Sequence edits in a minibinder against a Bacillus spore coat protein

The starting design is a 74-residue, largely helical minibinder modelled against a spore coat protein from an unclassified Bacillus, or possibly one domain of it.

Target: MVNYINKPQSSLYTILEMIREKKEVIPFCLITPNGNLFNTVSVNGRFGTVYSPVFTMKELDRESGCLVLNVLIPVDMEGCPVEIGSDLYSLLFTKDHITMNVDCLCGIIPLPPELINRYLPIPEPKCK

Starting design: NEEEEIEELEKELEELLQKVLSGEIEITKETKERIFDLYMEIIRKRGVNLNLSGINEEYMMDFFIKFLLLLLNQ

The predicted pose of the binder on its target:
């Protein structure tokens, strides 16, 4: 039987190619061999220095295994950066990318696309 | 202990997805909710905690479950 969340070997390449070919932008986390989420840093003028484990795919080169990722920032309902275990409400794009090799990864955790640029809550209108 | 719990949940999810994929069980609203709840529990144990309140749950679950079924078939 094939394990689908912690996929070894070539299955991860196939999953990433499927994500690349989807019309929807699929956010995801990546699992490293020690079982932890892969994190990177984003440094920007809006939020300063933020660590993020959430990405979307920018490029994948099957021959080299080179994977280029867009970095997303997890935020709460107030639009403030949060750690991914602290009630992630929305995902915001950054201009940051990171490059890595797929062979360094052990798994992938897809997240719902509805989280991307999810609107922050607004006060309920009285005239509904 | 936690790793063993995650592996057991992953096995339960895979078995349920296989039954849906084969047609052994019908994909009802209750089945979709169970699949989605299993997935959310798995990722929560891996340190991912999502606030999905206010999202149209049916559309989100439908898309995501189709995506999980596609991943299983690989």
């Amino acid at each position: 039987m094939v394990n689908y969340i912690n996929k070894p070997q070539s299955s991860l390449y196939t999953i990433l190619e499927m994500i690349r070919e989807k019309k929807e932008v699929i956010p995801f986390c990546l699992i490293t061999p020690n079982g932890n989420l892969f994190n990177t840093v984003s440094v920007n003028g809006r939020f300063g220095t933020v660590y993020s484990p959430v990405f979307t795919m920018k490029e994948l080169d099957r021959e080299s295994g080179c994977l280029v990722l867009n970095v997303l920032i997890p935020v709460d309902m107030e639009g403030c950066p949060v750690e991914i275990g602290s009630d992630l409400y929305s995902l915001l794009f950054t201009k940051d990318h990171i490059t890595m090799n797929v062979d360094c990864l052990c798994g992938i955790i897809p997240l719902p696309p509805e989280l991307i640029n999810r609107y922050l809550p607004i006060p309920e209108p009285k005239c509904k | 202990n936690e790793e063993e719990e995650i592996e057991e949940l992953e096995k339960e999810l895979e078995e349920l997805l296989q039954k849906v994929l084969s047609g052994e069980i019908e994909i009802t609203k209750e089945t979709k909710e169970r699949i989605f709840d299993l997935y959310m529990e798995i990722i929560r144990k891996r340190g991912v905690n999502l606030n999905l309140s206010g999202i149209n749950e049916e559309y989100m679950m439908d898309f995501f479950i189709k995506f999980l079924l596609l991943l299983l078939n690989q």

A short binder strand, Asn49 to Asn51, makes backbone hydrogen bonds with target Ile84, Asp87 and Leu88. Binder helix 2 places Tyr39, Ile43 and Arg46 near target Ile109 and Pro110. Helix 3 lays Met60, Phe63 and Phe64 along target residues 110 to 114, and Phe67 and Leu71 against the target helix carrying Ile15, Met18 and Ile19.

All structures and effects described are computed predictions and may not reflect real binding. Each variant is built from and compared with the reference, the leading design at that point. Edits always refer to the binder.

1. Q18M with L71D reduces predicted binding. Position 18, in helix 1, goes from grazing the target to making no lasting contact. Leu71 lies against target Tyr4, Ile15 and Met18, whereas Asp71 keeps only Ile15 of these and forms a salt bridge with target Lys7. The ion pair may not repay the cost of placing a carboxylate on a nonpolar patch.

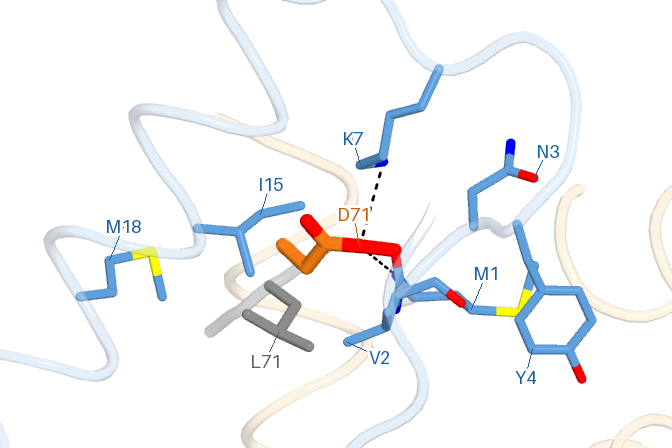
L71D near target Tyr4, Lys7, Ile15 and Met18, with the old side chain gray, the new one orange and target residues blue. Each close-up shows one of several predicted models, with close polar atoms joined by dashes; only those that persist from model to model count as bonds in the text.

2. E10R with I43R is predicted to impair binding severely. The variant cannot be placed reliably, so its contacts are unknown. Glu10, in helix 1, is peripheral in the reference, while Ile43 rests on target Ile109. A charge at that hydrophobic contact is the likelier cause, although the edits are not separated.

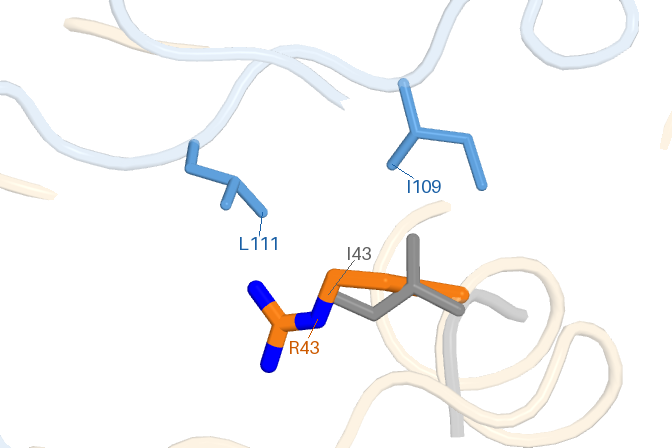
I43R beside target Ile109 and Leu111.

3. With Y39F and I55V, predicted affinity decreases sharply. Phe39 touches target Pro110 but lacks the hydroxyl that bonds to its backbone, and the contact with target Ile5 disappears. In the loop after the strand, Ile55 meets target Glu114 and Arg118, while the shorter valine only brushes Arg118. Either loss could contribute.

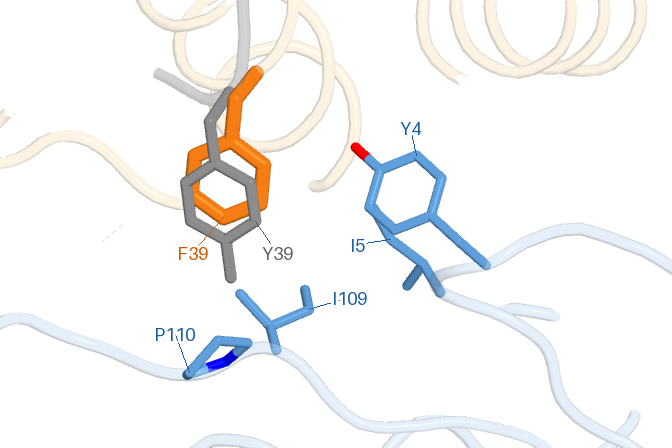
Y39F with target Tyr4, Ile5, Ile109 and Pro110.

4. L70F with L72I comes out far behind in the prediction. Both helix 3 leucines are marginal contacts. Phe70 settles against target Met18 and Lys22, and Ile72 loses touch with the target. Farther away, binder Asn49 loses its backbone bond to target Leu88, and Leu50 leaves target Pro112 and Leu115, suggesting that a local gain comes at the strand's expense.

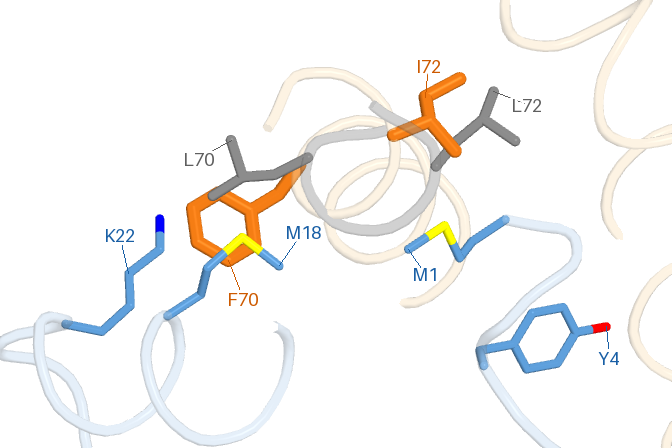
L70F and L72I with target Met1, Tyr4, Met18 and Lys22.

5. Predicted binding is reduced by R46E with I55F. Arg46 lies against target Ile31 and Ile109, presumably using its long aliphatic stem, and the shorter glutamate exchanges both for Ile5. Phe55 keeps the loop's contacts and adds target Leu115. Uncovering the two isoleucines may outweigh that addition.

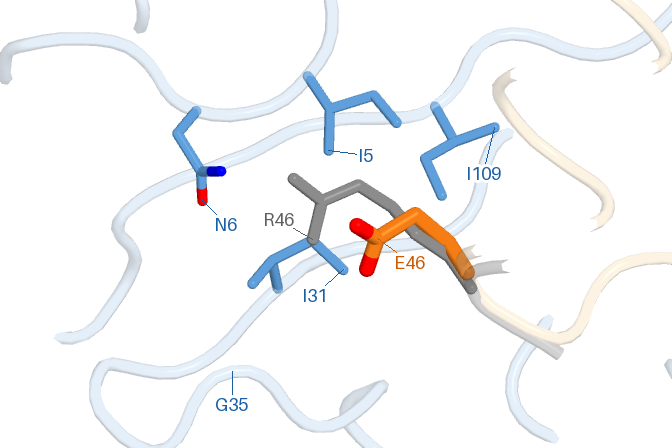
R46E among target Ile5, Ile31 and Ile109.

6. Combining I55V and F64Y decreases predicted affinity. Val55 retains target Glu114 but not Arg118. Tyr64 gives up the phenylalanine's contact with target Leu111 and hydrogen-bonds to the backbone of Pro110, while binder Tyr39 loses its own bond there. The two hydroxyls may be competing for one acceptor.

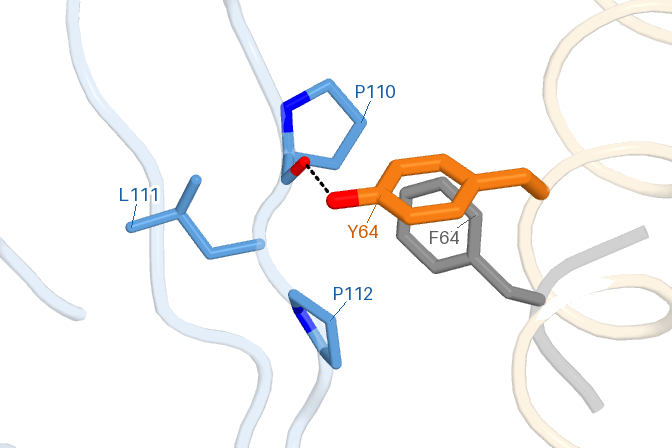
F64Y against target Pro110, Leu111 and Pro112.

7. V48L with M60A falls behind in the prediction. Just before the strand, Val48 touches target Ile84, but leucine reaches to Cys29 and Leu37 instead. Ala60 no longer meets target Pro112 or Glu114. Binder Asn49 also loses its backbone bond to Ile84, and Leu50 loses Pro112 and Leu115, so the strand appears less well seated.

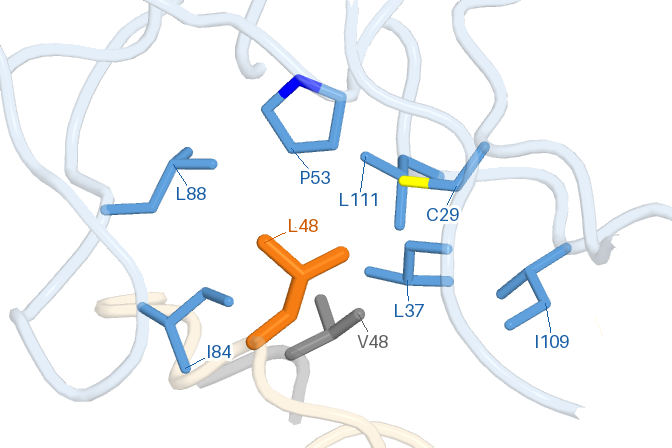
V48L with target Cys29, Leu37, Ile84 and Leu88.

8. N49S with L72Y leaves predicted binding essentially unchanged. Ser49 preserves the strand's backbone bonds, which need no particular side chain, and adds a hydrogen bond to target Asp87. Tyr72 turns a glancing contact with target Tyr4 into packing and hydrogen bonds, while binder Gln74 loses target Thr14. The additions bring no clear benefit, and neither edit is kept.

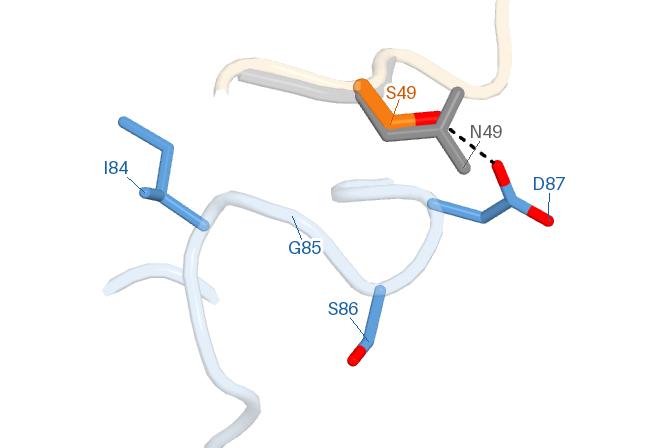
N49S alongside target Ile84, Gly85, Ser86 and Asp87.

9. Predicted affinity drops steeply with M60N and Q74W. The polar Asn60 scarcely reaches target Pro112 and Glu114, both covered by methionine. At the C-terminus, Trp74 adds target Ser11 to the existing Thr14 and Met18 contacts. Binder Phe63 loses target Glu24, and Phe67 loses Lys22 and Ile26, suggesting that one or both edits unsettle helix 3.

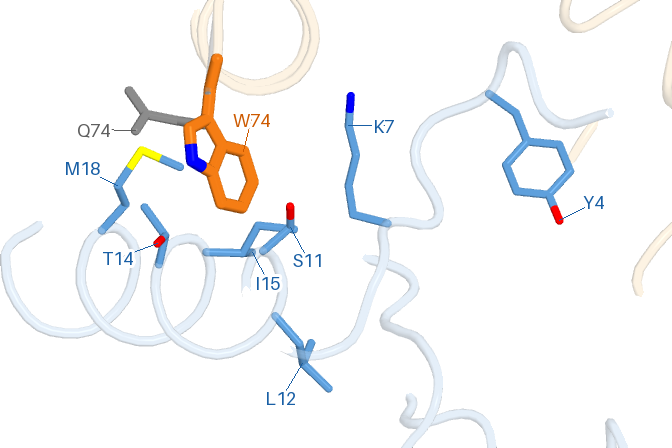
Q74W near target Ser11, Thr14 and Met18.

10. N51V with L72F is predicted to impair binding. Val51 maintains the backbone bonds to target Leu88 and Arg118 and the contacts with Asp87 and Tyr89, and adds packing against Leu88. Phe72 loses the leucine's faint contact with target Tyr4. These small differences do not explain the decline.

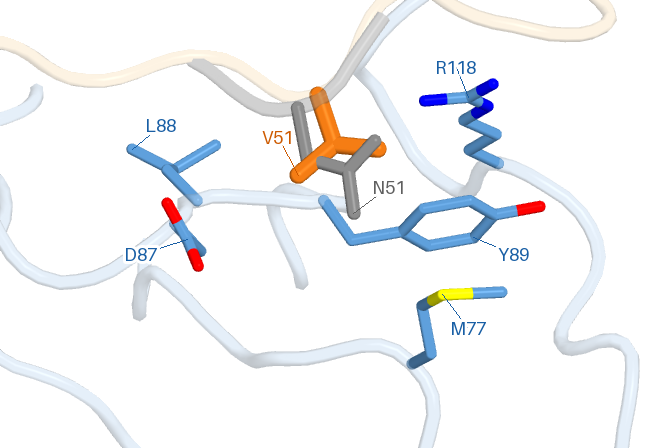
N51V with target Asp87, Leu88, Tyr89 and Arg118.

11. With L52E and Q74E, predicted binding is greatly reduced. The binder adopts a different pose, in which loop residue 52 loses its light contact with target Leu115 and Arg118, and residue 74 moves from target Thr14 and Met18 to Lys22. Two new negative charges may disfavor the original arrangement, but their shares are unresolved.

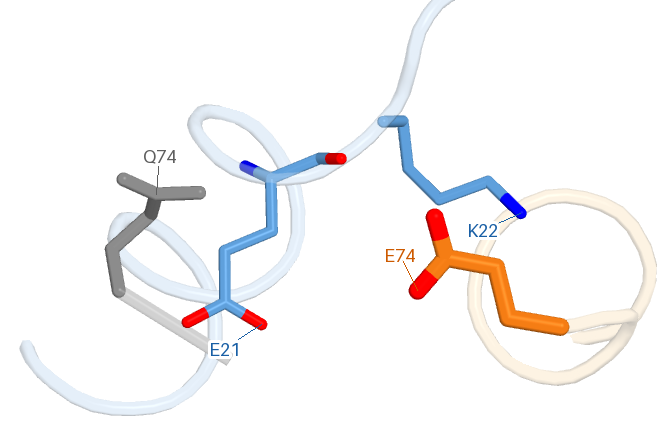
Q74E near target Glu21 and Lys22, with the old binder laid onto the new pose.

12. L50A with L72V comes out well behind in the prediction, and no dependable complex emerges. In the reference, Leu50 extends from the strand into a hydrophobic cluster of target Leu88, Pro112 and Leu115, whereas Leu72 is marginal. Alanine would leave that cluster largely unfilled, making it the more plausible cause.

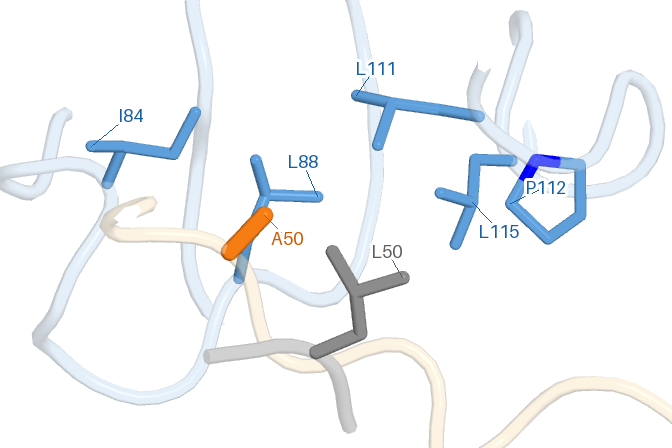
L50A with target Leu88, Leu111, Pro112 and Leu115, the variant laid onto the earlier design's pose.

13. I43Y with L71E causes a large decrease in predicted affinity. The binder's position is too uncertain to assign contacts. Tyrosine may be too bulky where Ile43 meets target Ile109, and glutamate, like the earlier aspartate, would bring charge to the patch around target Ile15 and Met18.

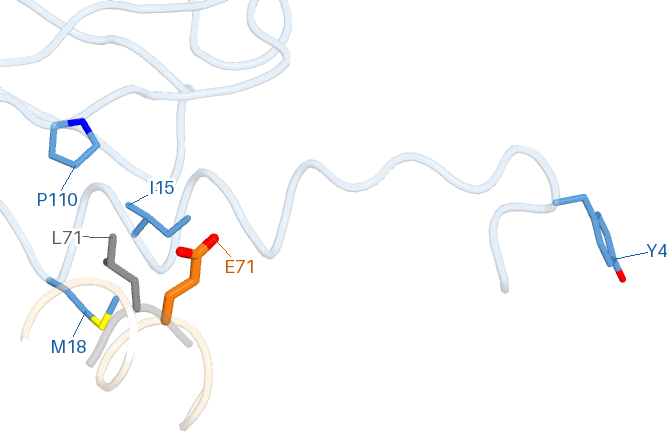
L71E with target Tyr4, Ile15, Met18 and Pro110.

14. Predicted binding is reduced for Y39F with I42T. Phe39 shifts from target Ile5 to Tyr4 and again cannot bond to the Pro110 backbone. Position 42, also in helix 2, trades a weak contact with Ile5 for one with Tyr4. Both Phe39 variants fall behind, consistent with a useful role for the tyrosine hydroxyl.

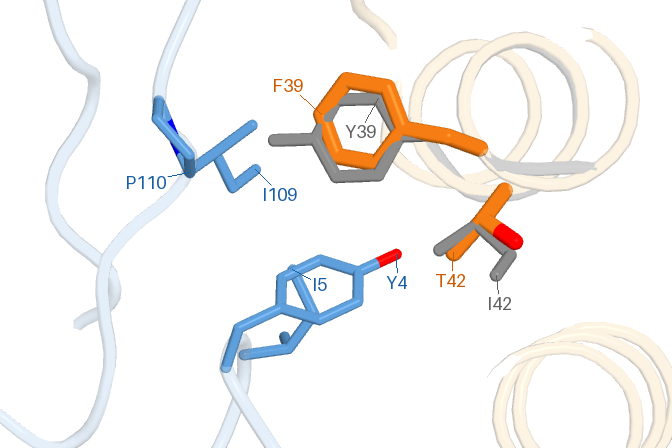
Y39F and I42T near target Tyr4, Ile5, Ile109 and Pro110.

15. L70E with L71A improves predicted binding. Leu70 only skims target Met18 and Lys22, while Glu70 lies against the methionine and forms a salt bridge with the lysine. Ala71 keeps Met18 but gives up target Tyr4, Ile15 and the backbone bond to Lys7, and binder Phe67 gains Met18. The ion pair may drive the gain, with alanine staying nonpolar where the acids did not, but neither edit is tested alone. This variant becomes the reference.

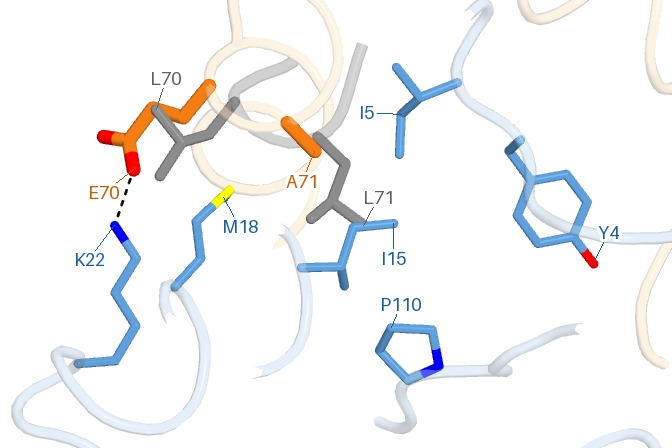
L70E and L71A with target Tyr4, Ile15, Met18 and Lys22.

16. Y59A with F67A is predicted to impair binding greatly. In the new reference, Tyr59 in helix 3 hydrogen-bonds to target Glu24, and Phe67 spans target Met18, Ile19, Lys22, Ile26 and Pro110. Neither alanine holds a contact, and binder Ala71 loses Met18. Removing the ring from so broad a hydrophobic site probably accounts for much of the loss.

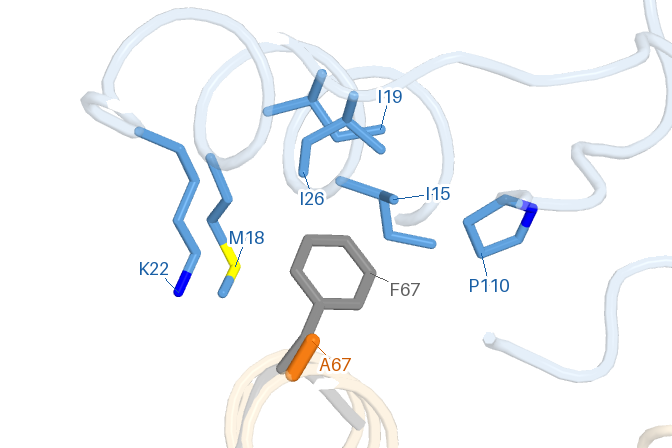
F67A among target Ile15, Met18, Ile19, Lys22, Ile26 and Pro110.

17. Predicted affinity decreases with F64Y and L72M. Tyr64 keeps target Pro110, Leu111 and Pro112 and again bonds to the Pro110 backbone, this time without displacing the bond from binder Tyr39. Met72 reaches target Val2 instead of brushing Lys7. The contacts offer no clear explanation, though burying a hydroxyl could be costly in both Tyr64 variants.

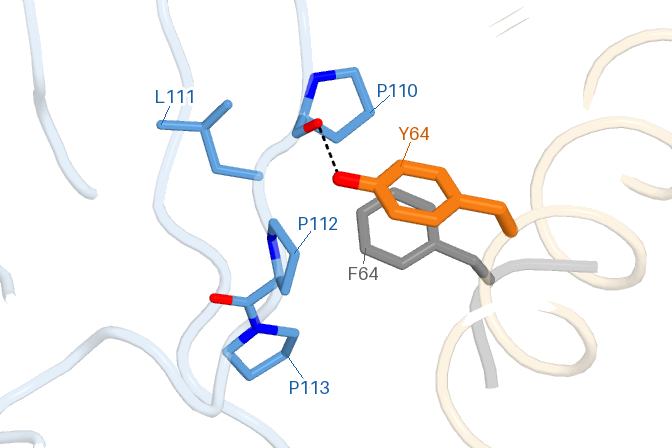
F64Y beside target Pro110, Leu111, Pro112 and Pro113.

18. M60V with L72A comes out ahead in the prediction. Val60 releases target Glu114 but retains Pro112, which alanine and asparagine did not hold. Ala72, like leucine, only grazes target Lys7. Binder Tyr39 gains packing against target Pro110, Phe63 against Pro112, and Asn51 bonds to Asp87, although Phe63 loses Glu24 and Ala71 loses Met18. A compact nonpolar residue at 60 may let its neighbors settle closer, but the edits' effects are not separated. Both are kept.

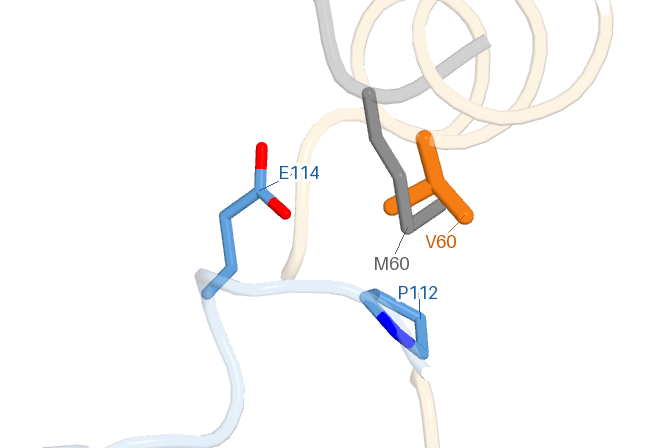
M60V next to target Pro112 and Glu114.

Variant 18 is the best design overall. It carries M60V, L70E, L71A and L72A, ranks above the starting design and has a confidently predicted interface.

Final design: NEEEEIEELEKELEELLQKVLSGEIEITKETKERIFDLYMEIIRKRGVNLNLSGINEEYVMDFFIKFLLEAANQ

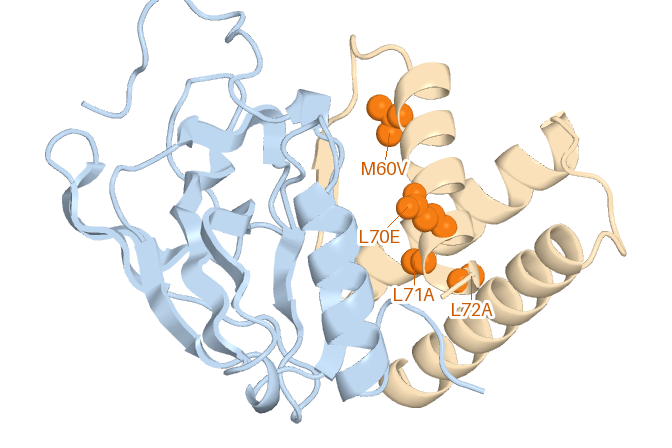
The whole final complex, with the target pale blue, the binder pale orange and side chains that differ from the start as orange spheres.

Because every variant changes two residues, preferences at single positions remain inferences. The predictions favor a binder whose strand, residues 49 to 51, pairs with the target backbone around Ile84 to Leu88, with Leu50 filling the neighboring hydrophobic cluster. In helix 2 they favor Tyr39 for its bond to the target Pro110 backbone, and Ile43 and the long Arg46 side chain over target Ile109. Val48 and Ile55 are best retained in the flanking loops.

Along helix 3, the predictions favor a compact nonpolar residue at 60 and phenylalanines at 63, 64 and 67, covering target Pro110 to Pro113 and the surface around Ile19 and Ile26. Glutamate at 70 facing target Lys22 is favored together with alanine at 71, and position 72 needs no large side chain. The predictions argue against alanine at 50 or 67, charge at 43 or 71, loss of the hydroxyl at 39 and addition of one at 64. Extra bulk at the edges brings no predicted gain, particularly when the strand or the aromatic residues lose contacts in exchange.